# A nanobody on the helical face of a HEPN domain

The surface covered by this nanobody is a helical face of a bacterial HEPN domain-containing protein, where hydrophobic side chains lie among glutamates, lysines and a glutamine. All structures and binding effects described here were computed, and none was measured in a laboratory.

Target sequence: MNEAQRQLVQSWLTKAQRDLASARVLAAHDKPLLDTAVYHCQQAAEKAVKGFLVFHDCEFEKIHDIETLIHSAIPYESKFSSWMKVGRLLTPYARIFRYPGDAVEPPIEQFEQAMFSATKLYEFVLSVLPEEVHPEK

Starting nanobody: QVQLVESGGGLVQPRGSLRLSCAASGFDIENGVISWYRQAPGKEREMVSTINSLIDETNYSDSVKGRFTISRDNAKNTVYLHMNSLKPEDTAVYYCNAGPYGLGPWGQGTQVTVSS

Co-folded model of the target and the binder:
Amino acid sequence: MNEAQRQLVQSWLTKAQRDLASARVLAAHDKPLLDTAVYHCQQAAEKAVKGFLVFHDCEFEKIHDIETLIHSAIPYESKFSSWMKVGRLLTPYARIFRYPGDAVEPPIEQFEQAMFSATKLYEFVLSVLPEEVHPEK
Amino acid sequence: QVQLVESGGGLVQPRGSLRLSCAASGFDIENGVISWYRQAPGKEREMVSTINSLIDETNYSDSVKGRFTISRDNAKNTVYLHMNSLKPEDTAVYYCNAGPYGLGPWGQGTQVTVSS
Repeated sequence: MNEAQRQLVQSWLTKAQRDLASARVLAAHDKPLLDTAVYHCQQAAEKAVKGFLVFHDCEFEKIHDIETLIHSAIPYESKFSSWMKVGRLLTPYARIFRYPGDAVEPPIEQFEQAMFSATKLYEFVLSVLPEEVHPEK
Repeated sequence: QVQLVESGGGLVQPRGSLRLSCAASGFDIENGVISWYRQAPGKEREMVSTINSLIDETNYSDSVKGRFTISRDNAKNTVYLHMNSLKPEDTAVYYCNAGPYGLGPWGQGTQVTVSS
């Protein structure tokens, strides 16, 4: 793997890490912004799986559905098959709160499920990738 | 609206067994995380066990590992905590919660008392 590819993978995983951090900040605010927080949970999961696919030189152009991205990852790491339900849980949060009148802010337990699931998937992705592509500490 | 109702507590002798139930409504236990917590008098509420049905993973605190088993019945939308080899230090009010962080709503809990 050349240095340019290593940096690209690291960049995807760094962006995912920042989405998780953003979700925590938004949820911890005095007036929590849970609609935006779950969006960042979805973004973190999407970017983490995309980072994995970039590592394996797998194309995902125009794919935003986390479940579909996870399915594409299975040939490279079969343990991804255990994450299909997580993908299904998180995928709607890319769109569900986009417009006024369409969305009720999620309850705290819904955010809790999303945050935990996105974090676990991110950690799993790190565990199946070499340390040289992980975000810097 | 998520509602969780705990039941099955009682008075039991040391080394005895109990099965606690957590009946859920407004939450599909097959597609999320359910946790058991307990709170002894004068202590903070602590996590006991977690079942993550999204990835088929269970976890236990060190104090109950090997003695307690978490399980689920999807048809009844109910999670169980099977408690064996009970000790006086297991005496507490037991609560279930929808999630691993304990941020969601709490029920009234169910009292477990292990005689000393």

Residues are numbered sequentially along each chain, not by an antibody scheme. In the starting model, the nanobody's CDR3 loop lay across target Ile108, Glu112, Met115 and Phe116. CDR1 met target Lys85, Gln113 and Phe116, while CDR2 reached Trp83, Lys85, Val86 and Lys120. Each mutant was made from, and compared with, the best design so far, here called the template.

## 1. Isoleucine in place of Pro100

Isoleucine in place of Pro100 in CDR3 sharply decreased predicted affinity. The proline had rested against target Glu112 and Phe116, whereas the mutant could not be placed confidently on the target. Isoleucine is also hydrophobic, so the loss may reflect the proline's compact ring and the restraint it puts on the backbone.

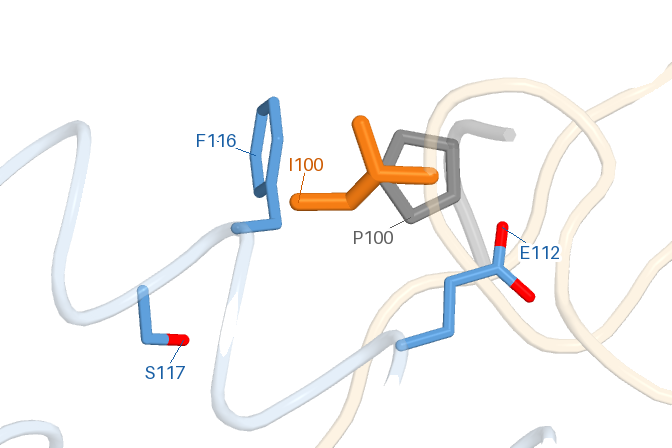
Isoleucine (orange) in place of Pro100 (gray), laid onto the template's pose near target Glu112, Phe116 and Ser117 (blue). Dashes in these pictures mark polar contacts in a single prediction; the text goes by what most predictions agree on, which may be fewer bonds.

## 2. Glutamine in place of Tyr101

With glutamine in place of Tyr101 in CDR3, the mutant ranked far lower. The tyrosine had packed against target Glu112, Met115 and Phe116, and its backbone had hydrogen-bonded to Glu112. No reliable pose emerged with glutamine, which probably cannot cover the methionine and phenylalanine as a broad aromatic ring does.

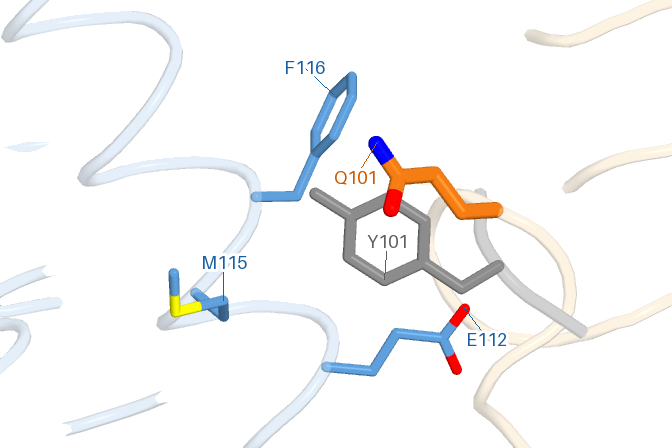
Glutamine in place of Tyr101, overlaid on the template's pose beside target Glu112, Met115 and Phe116.

## 3. Phenylalanine in place of Leu103

Predicted affinity decreased steeply with phenylalanine in place of Leu103 in CDR3. Leucine had touched target Ile108 and Glu112 and made a backbone hydrogen bond to the glutamate. Phenylalanine kept only the packing against Glu112. The flat, rigid ring presumably fitted poorly beside Ile108 and shifted the backbone away from its partner.

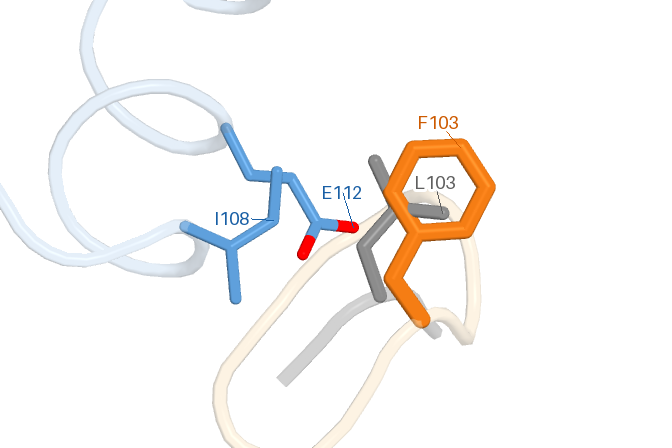
Phenylalanine in place of Leu103, with target Ile108 and Glu112.

## 4. Aspartate in place of Gly99

Aspartate in place of Gly99 in CDR3 ranked far below the template. The glycine had only grazed target Glu112 and Gln113, and the mutant had no dependable bound structure. A side chain here may disturb the loop, and a negative one is likely to be repelled by Glu112 as well.

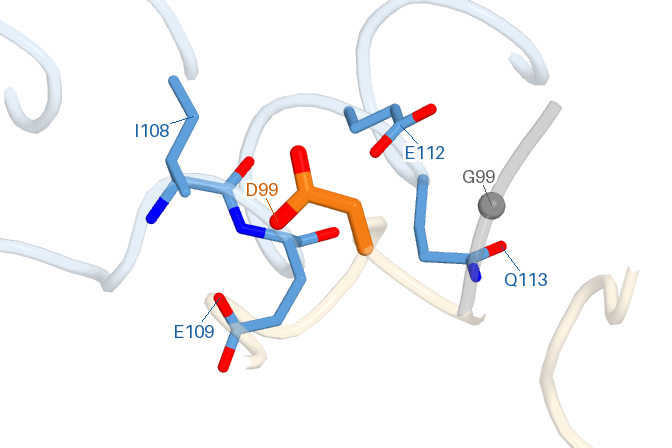
Aspartate in place of Gly99, laid onto the template's pose near target Ile108, Glu109, Glu112 and Gln113.

## 5. Alanine in place of Leu54

In CDR2, alanine in place of Leu54 brought a large decrease in predicted affinity. The leucine had lain against target Lys85 and Val86, but the mutant's position was uncertain. A methyl group is probably too short to supply the same nonpolar contact with the valine and the lysine's hydrocarbon stem.

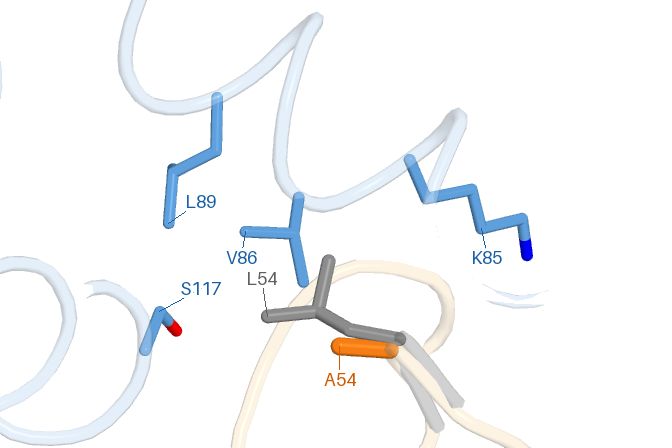
Alanine in place of Leu54, overlaid on the template's pose beside target Lys85, Val86 and Leu89.

## 6. Tyrosine in place of Val33

The mutant with tyrosine in place of Val33 in CDR1 ranked much lower. Valine had packed against target Phe116 while its backbone hydrogen-bonded to Gln113. With tyrosine, no convincing pose was found. Where the main chain comes this close to the target, there may be too little room for a large ring.

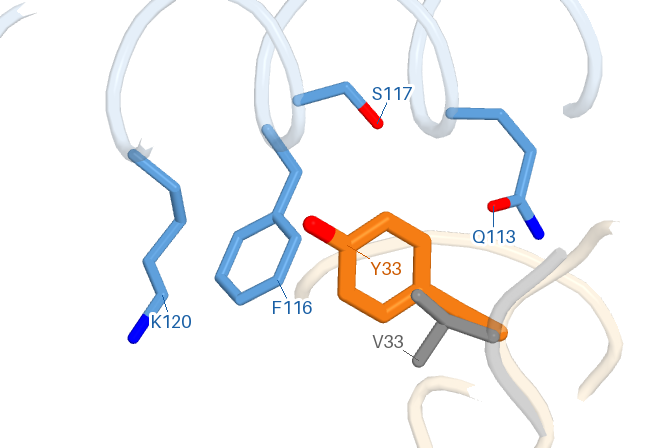
Tyrosine in place of Val33, laid onto the template's pose near target Gln113, Phe116, Ser117 and Lys120.

## 7. Glycine in place of Glu57

Glycine in place of Glu57 in CDR2 greatly decreased predicted affinity. The glutamate had formed a salt bridge with target Lys120, and the mutant could not be modelled reliably on the target. Losing the charge pair is the likeliest cause, although glycine may also have loosened the backbone.

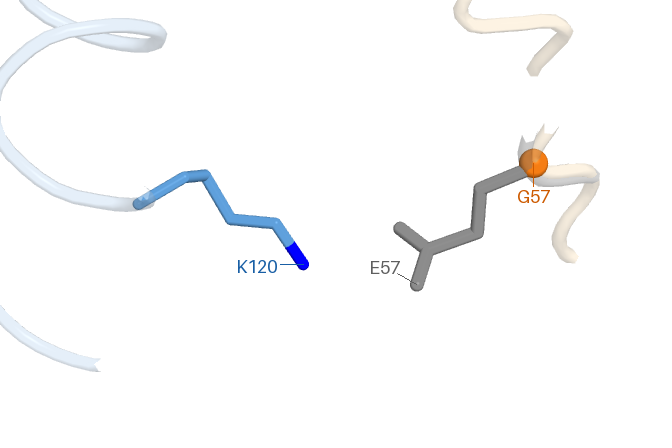
Glycine in place of Glu57, overlaid on the template's pose opposite target Lys120.

## 8. Tyrosine in place of Phe27

Tyrosine in place of Phe27 in CDR1 put the mutant far lower in the ranking. The phenylalanine had leaned on target Gln113, whereas the mutant gave no trustworthy pose. That contact hardly explains so large an effect from an added hydroxyl. Perhaps the ring occupies a snug site that cannot accept a polar tip.

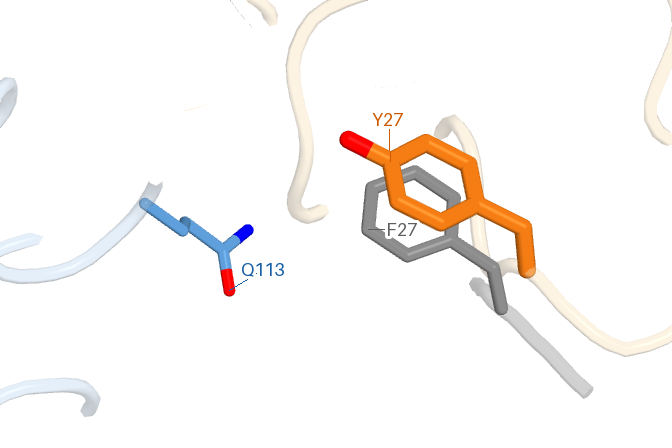
Tyrosine in place of Phe27, with target Gln113.

## 9. Serine in place of Gly102

A large decrease in predicted affinity followed from serine in place of Gly102 in CDR3. The glycine's backbone had hydrogen-bonded to target Glu112, and the mutant's placement was unresolved. Serine could in principle make the same bond, which suggests that the loop needs either glycine's small size or its access to unusual backbone angles.

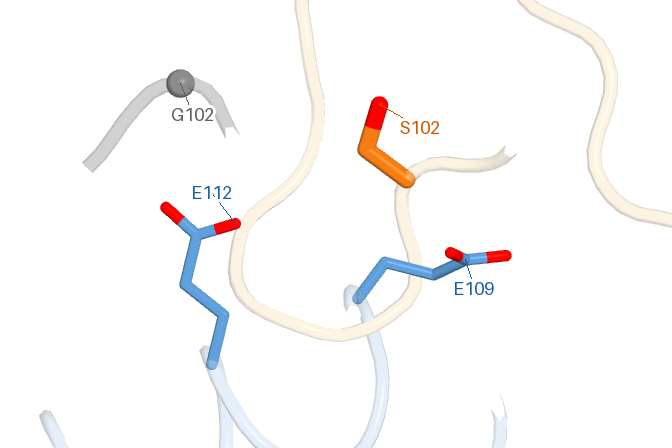
Serine in place of Gly102, laid onto the template's pose near target Glu109 and Glu112.

## 10. Valine in place of Ile29

With valine in place of Ile29 in CDR1, predicted affinity increased. Neither residue made a steady contact with the target, so the interface does not explain the result. The shorter side chain may have changed how CDR1 settles against the rest of the nanobody. This mutant became the template, carrying Val29 forward.

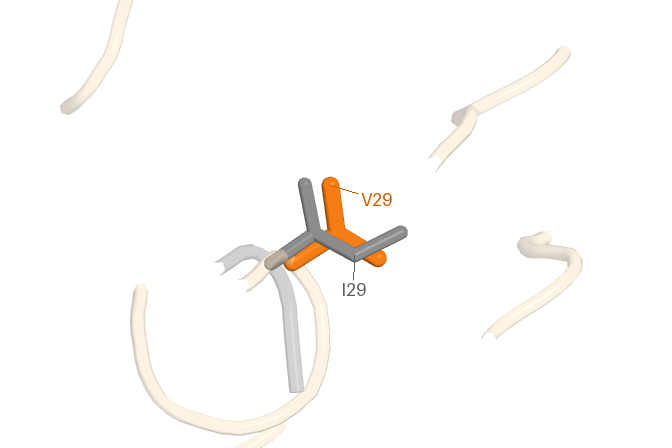
Valine in place of Ile29, with no target residue close enough to be drawn.

## 11. Asparagine in place of Gly99

Asparagine in place of Gly99 ranked lower than the Val29 template. Where glycine had scarcely met the target, asparagine hydrogen-bonded to Glu112. The nanobody also gained hydrogen bonds from the Ala98 backbone to target Gln113 and from Tyr101 to the backbone of target Phe116, and its Pro100 now packed against Gln113.

However, the backbones of nanobody Tyr101 and Gly102 lost their bonds to target Glu112, and that of Glu30 lost its bond to target Lys85. The exchange was apparently unfavorable. Since both aspartate and this neutral amide ranked lower, charge alone seems not to account for the preference for glycine.

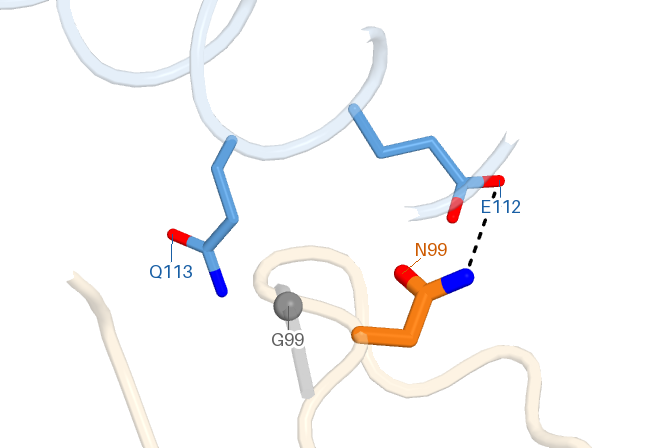
Asparagine in place of Gly99, with target Glu112 and Gln113.

## 12. Tryptophan in place of Glu30

Predicted affinity decreased greatly with tryptophan in place of Glu30 in CDR1. The glutamate had hydrogen-bonded to target Lys85 through its backbone, and the mutant had no well-defined pose. Tryptophan has the same backbone atoms, so its bulk, or the loss of negative charge near the lysine, may have been responsible.

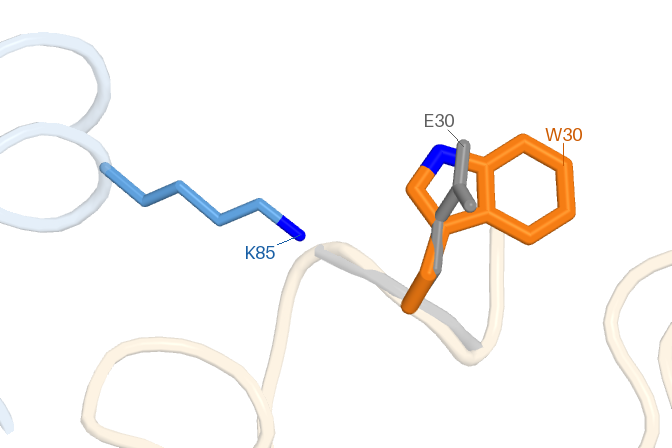
Tryptophan in place of Glu30, overlaid on the template's pose beside target Lys85.

## 13. Valine in place of Tyr101

Valine in place of Tyr101 ranked much lower. In the template, tyrosine spanned target Glu112, Met115 and Phe116, with a backbone bond to Glu112, but the mutant could not be positioned with confidence. Polar glutamine and nonpolar valine had now fared alike, suggesting that the size and flatness of the ring matter.

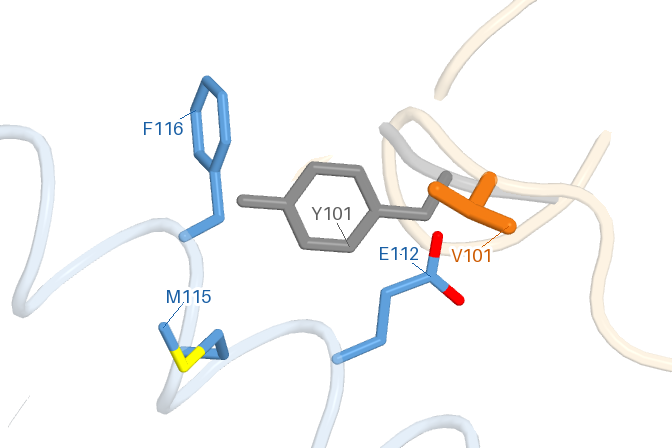
Valine in place of Tyr101, laid onto the template's pose near target Glu112, Met115 and Phe116.

## 14. Tryptophan in place of Pro100

For tryptophan in place of Pro100, the decrease in predicted affinity was large. The proline's close fit against target Glu112 and Phe116 gave way to an uncertain pose. Like isoleucine, tryptophan adds bulk and frees the backbone, and either change could disrupt this part of CDR3.

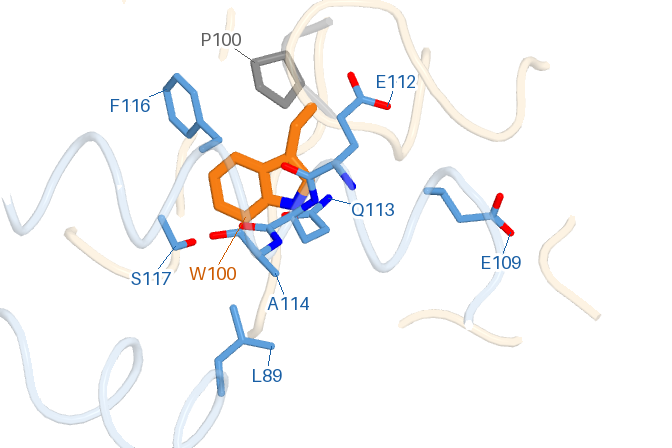
Tryptophan in place of Pro100, overlaid on the template's pose among target Glu112, Gln113, Phe116 and Ser117.

## 15. Leucine in place of Gly102

Leucine in place of Gly102 left the mutant ranked far below the template. Glycine had offered a backbone hydrogen bond to target Glu112, and no credible pose was obtained with leucine. Taken with the serine result, this suggests that the loop has little tolerance for a side chain here, whether polar or hydrophobic.

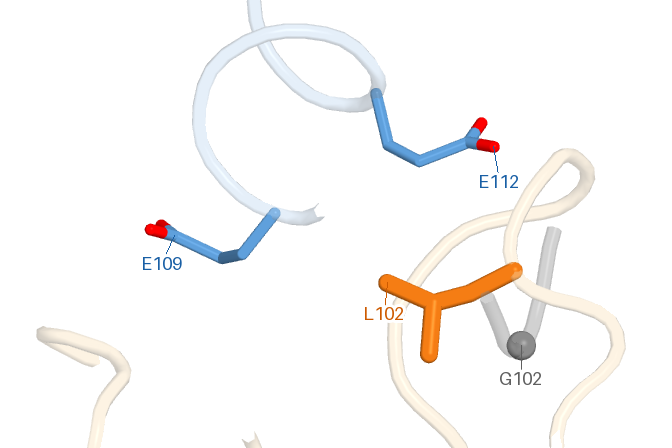
Leucine in place of Gly102, with target Glu109 and Glu112.

## 16. Serine in place of Gly104

Serine in place of Gly104 in CDR3 increased predicted affinity. The glycine had only brushed target Ile108, Glu109 and Glu112. Serine packed against Glu109 and hydrogen-bonded to Glu112 through both its backbone and its side chain, a small hydroxyl donor being a natural partner for a carboxylate.

Hydrogen bonds also appeared from the nanobody's Ala98 backbone to target Gln113 and from Tyr101 to the backbone of target Phe116. These had been seen with Asn99 too, but this time the existing bonds survived, which may explain the different outcome. The mutant became the template, with Val29 and Ser104.

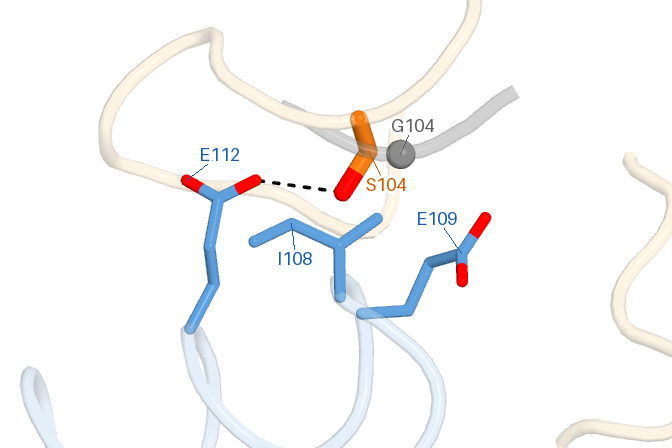
Serine in place of Gly104, with target Ile108, Glu109 and Glu112.

## 17. Arginine in place of Leu54

With arginine in place of Leu54, the mutant ranked far lower. Leucine had packed against target Lys85 and Val86, while arginine yielded no reliable pose. It would bring a positive charge beside the lysine and suit the valine poorly. Together with alanine, it points to a need for a medium-sized nonpolar side chain.

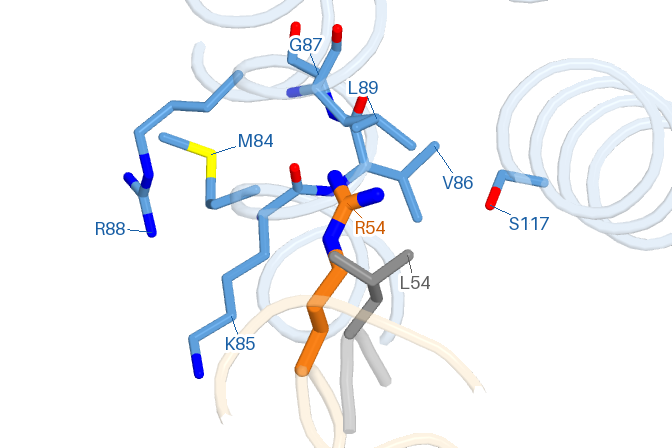
Arginine in place of Leu54, laid onto the template's pose near target Lys85, Val86, Arg88 and Leu89.

## The final design

The best design was mutant 16, with valine in place of Ile29 and serine in place of Gly104. It ranked far higher than the starting nanobody, and its predicted interface was confident. It kept the original contacts, although framework Arg72 lay close to the like-charged target Lys85.

Final nanobody: QVQLVESGGGLVQPRGSLRLSCAASGFDVENGVISWYRQAPGKEREMVSTINSLIDETNYSDSVKGRFTISRDNAKNTVYLHMNSLKPEDTAVYYCNAGPYGLSPWGQGTQVTVSS

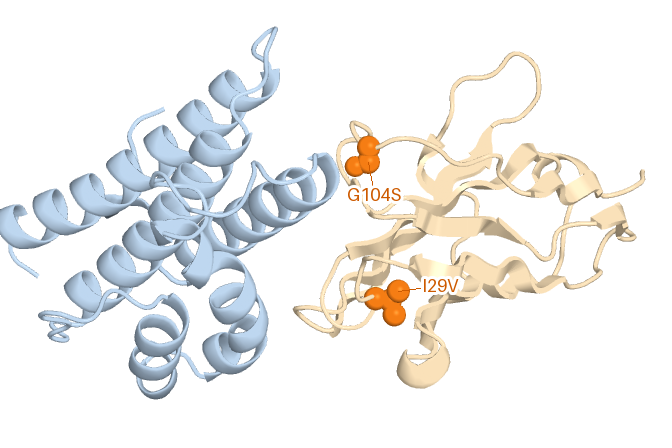
The final complex, with the target in pale blue, the nanobody in pale orange and the edited side chains of Val29 and Ser104 as orange spheres.

## What this target wants from a binder

The predictions favored a CDR3 that gathers hydrogen bonds around target Glu112, from the backbone of nanobody residues 101 to 104 and the hydroxyl of Ser104. That loop did best with glycine at 99 and 102, proline at 100, tyrosine at 101 over target Met115 and Phe116, and leucine at 103 against target Ile108.

Elsewhere on the nanobody, they favored compact Val33 against target Phe116, Phe27 beside Gln113, nonpolar Leu54 on Lys85 and Val86, Glu30 near Lys85 and acidic Glu57 opposite Lys120. Valine was preferred to isoleucine at 29 without any steady target contact.

They disfavored extra bulk at nanobody positions 27, 30, 33, 100 and 103, the side chains tried at 99 and 102, smaller residues at 54, 57 and 101, and like charges beside target Glu112 or Lys85. A new hydrogen bond was predicted to help where it added to the existing network, but not where it displaced part of it.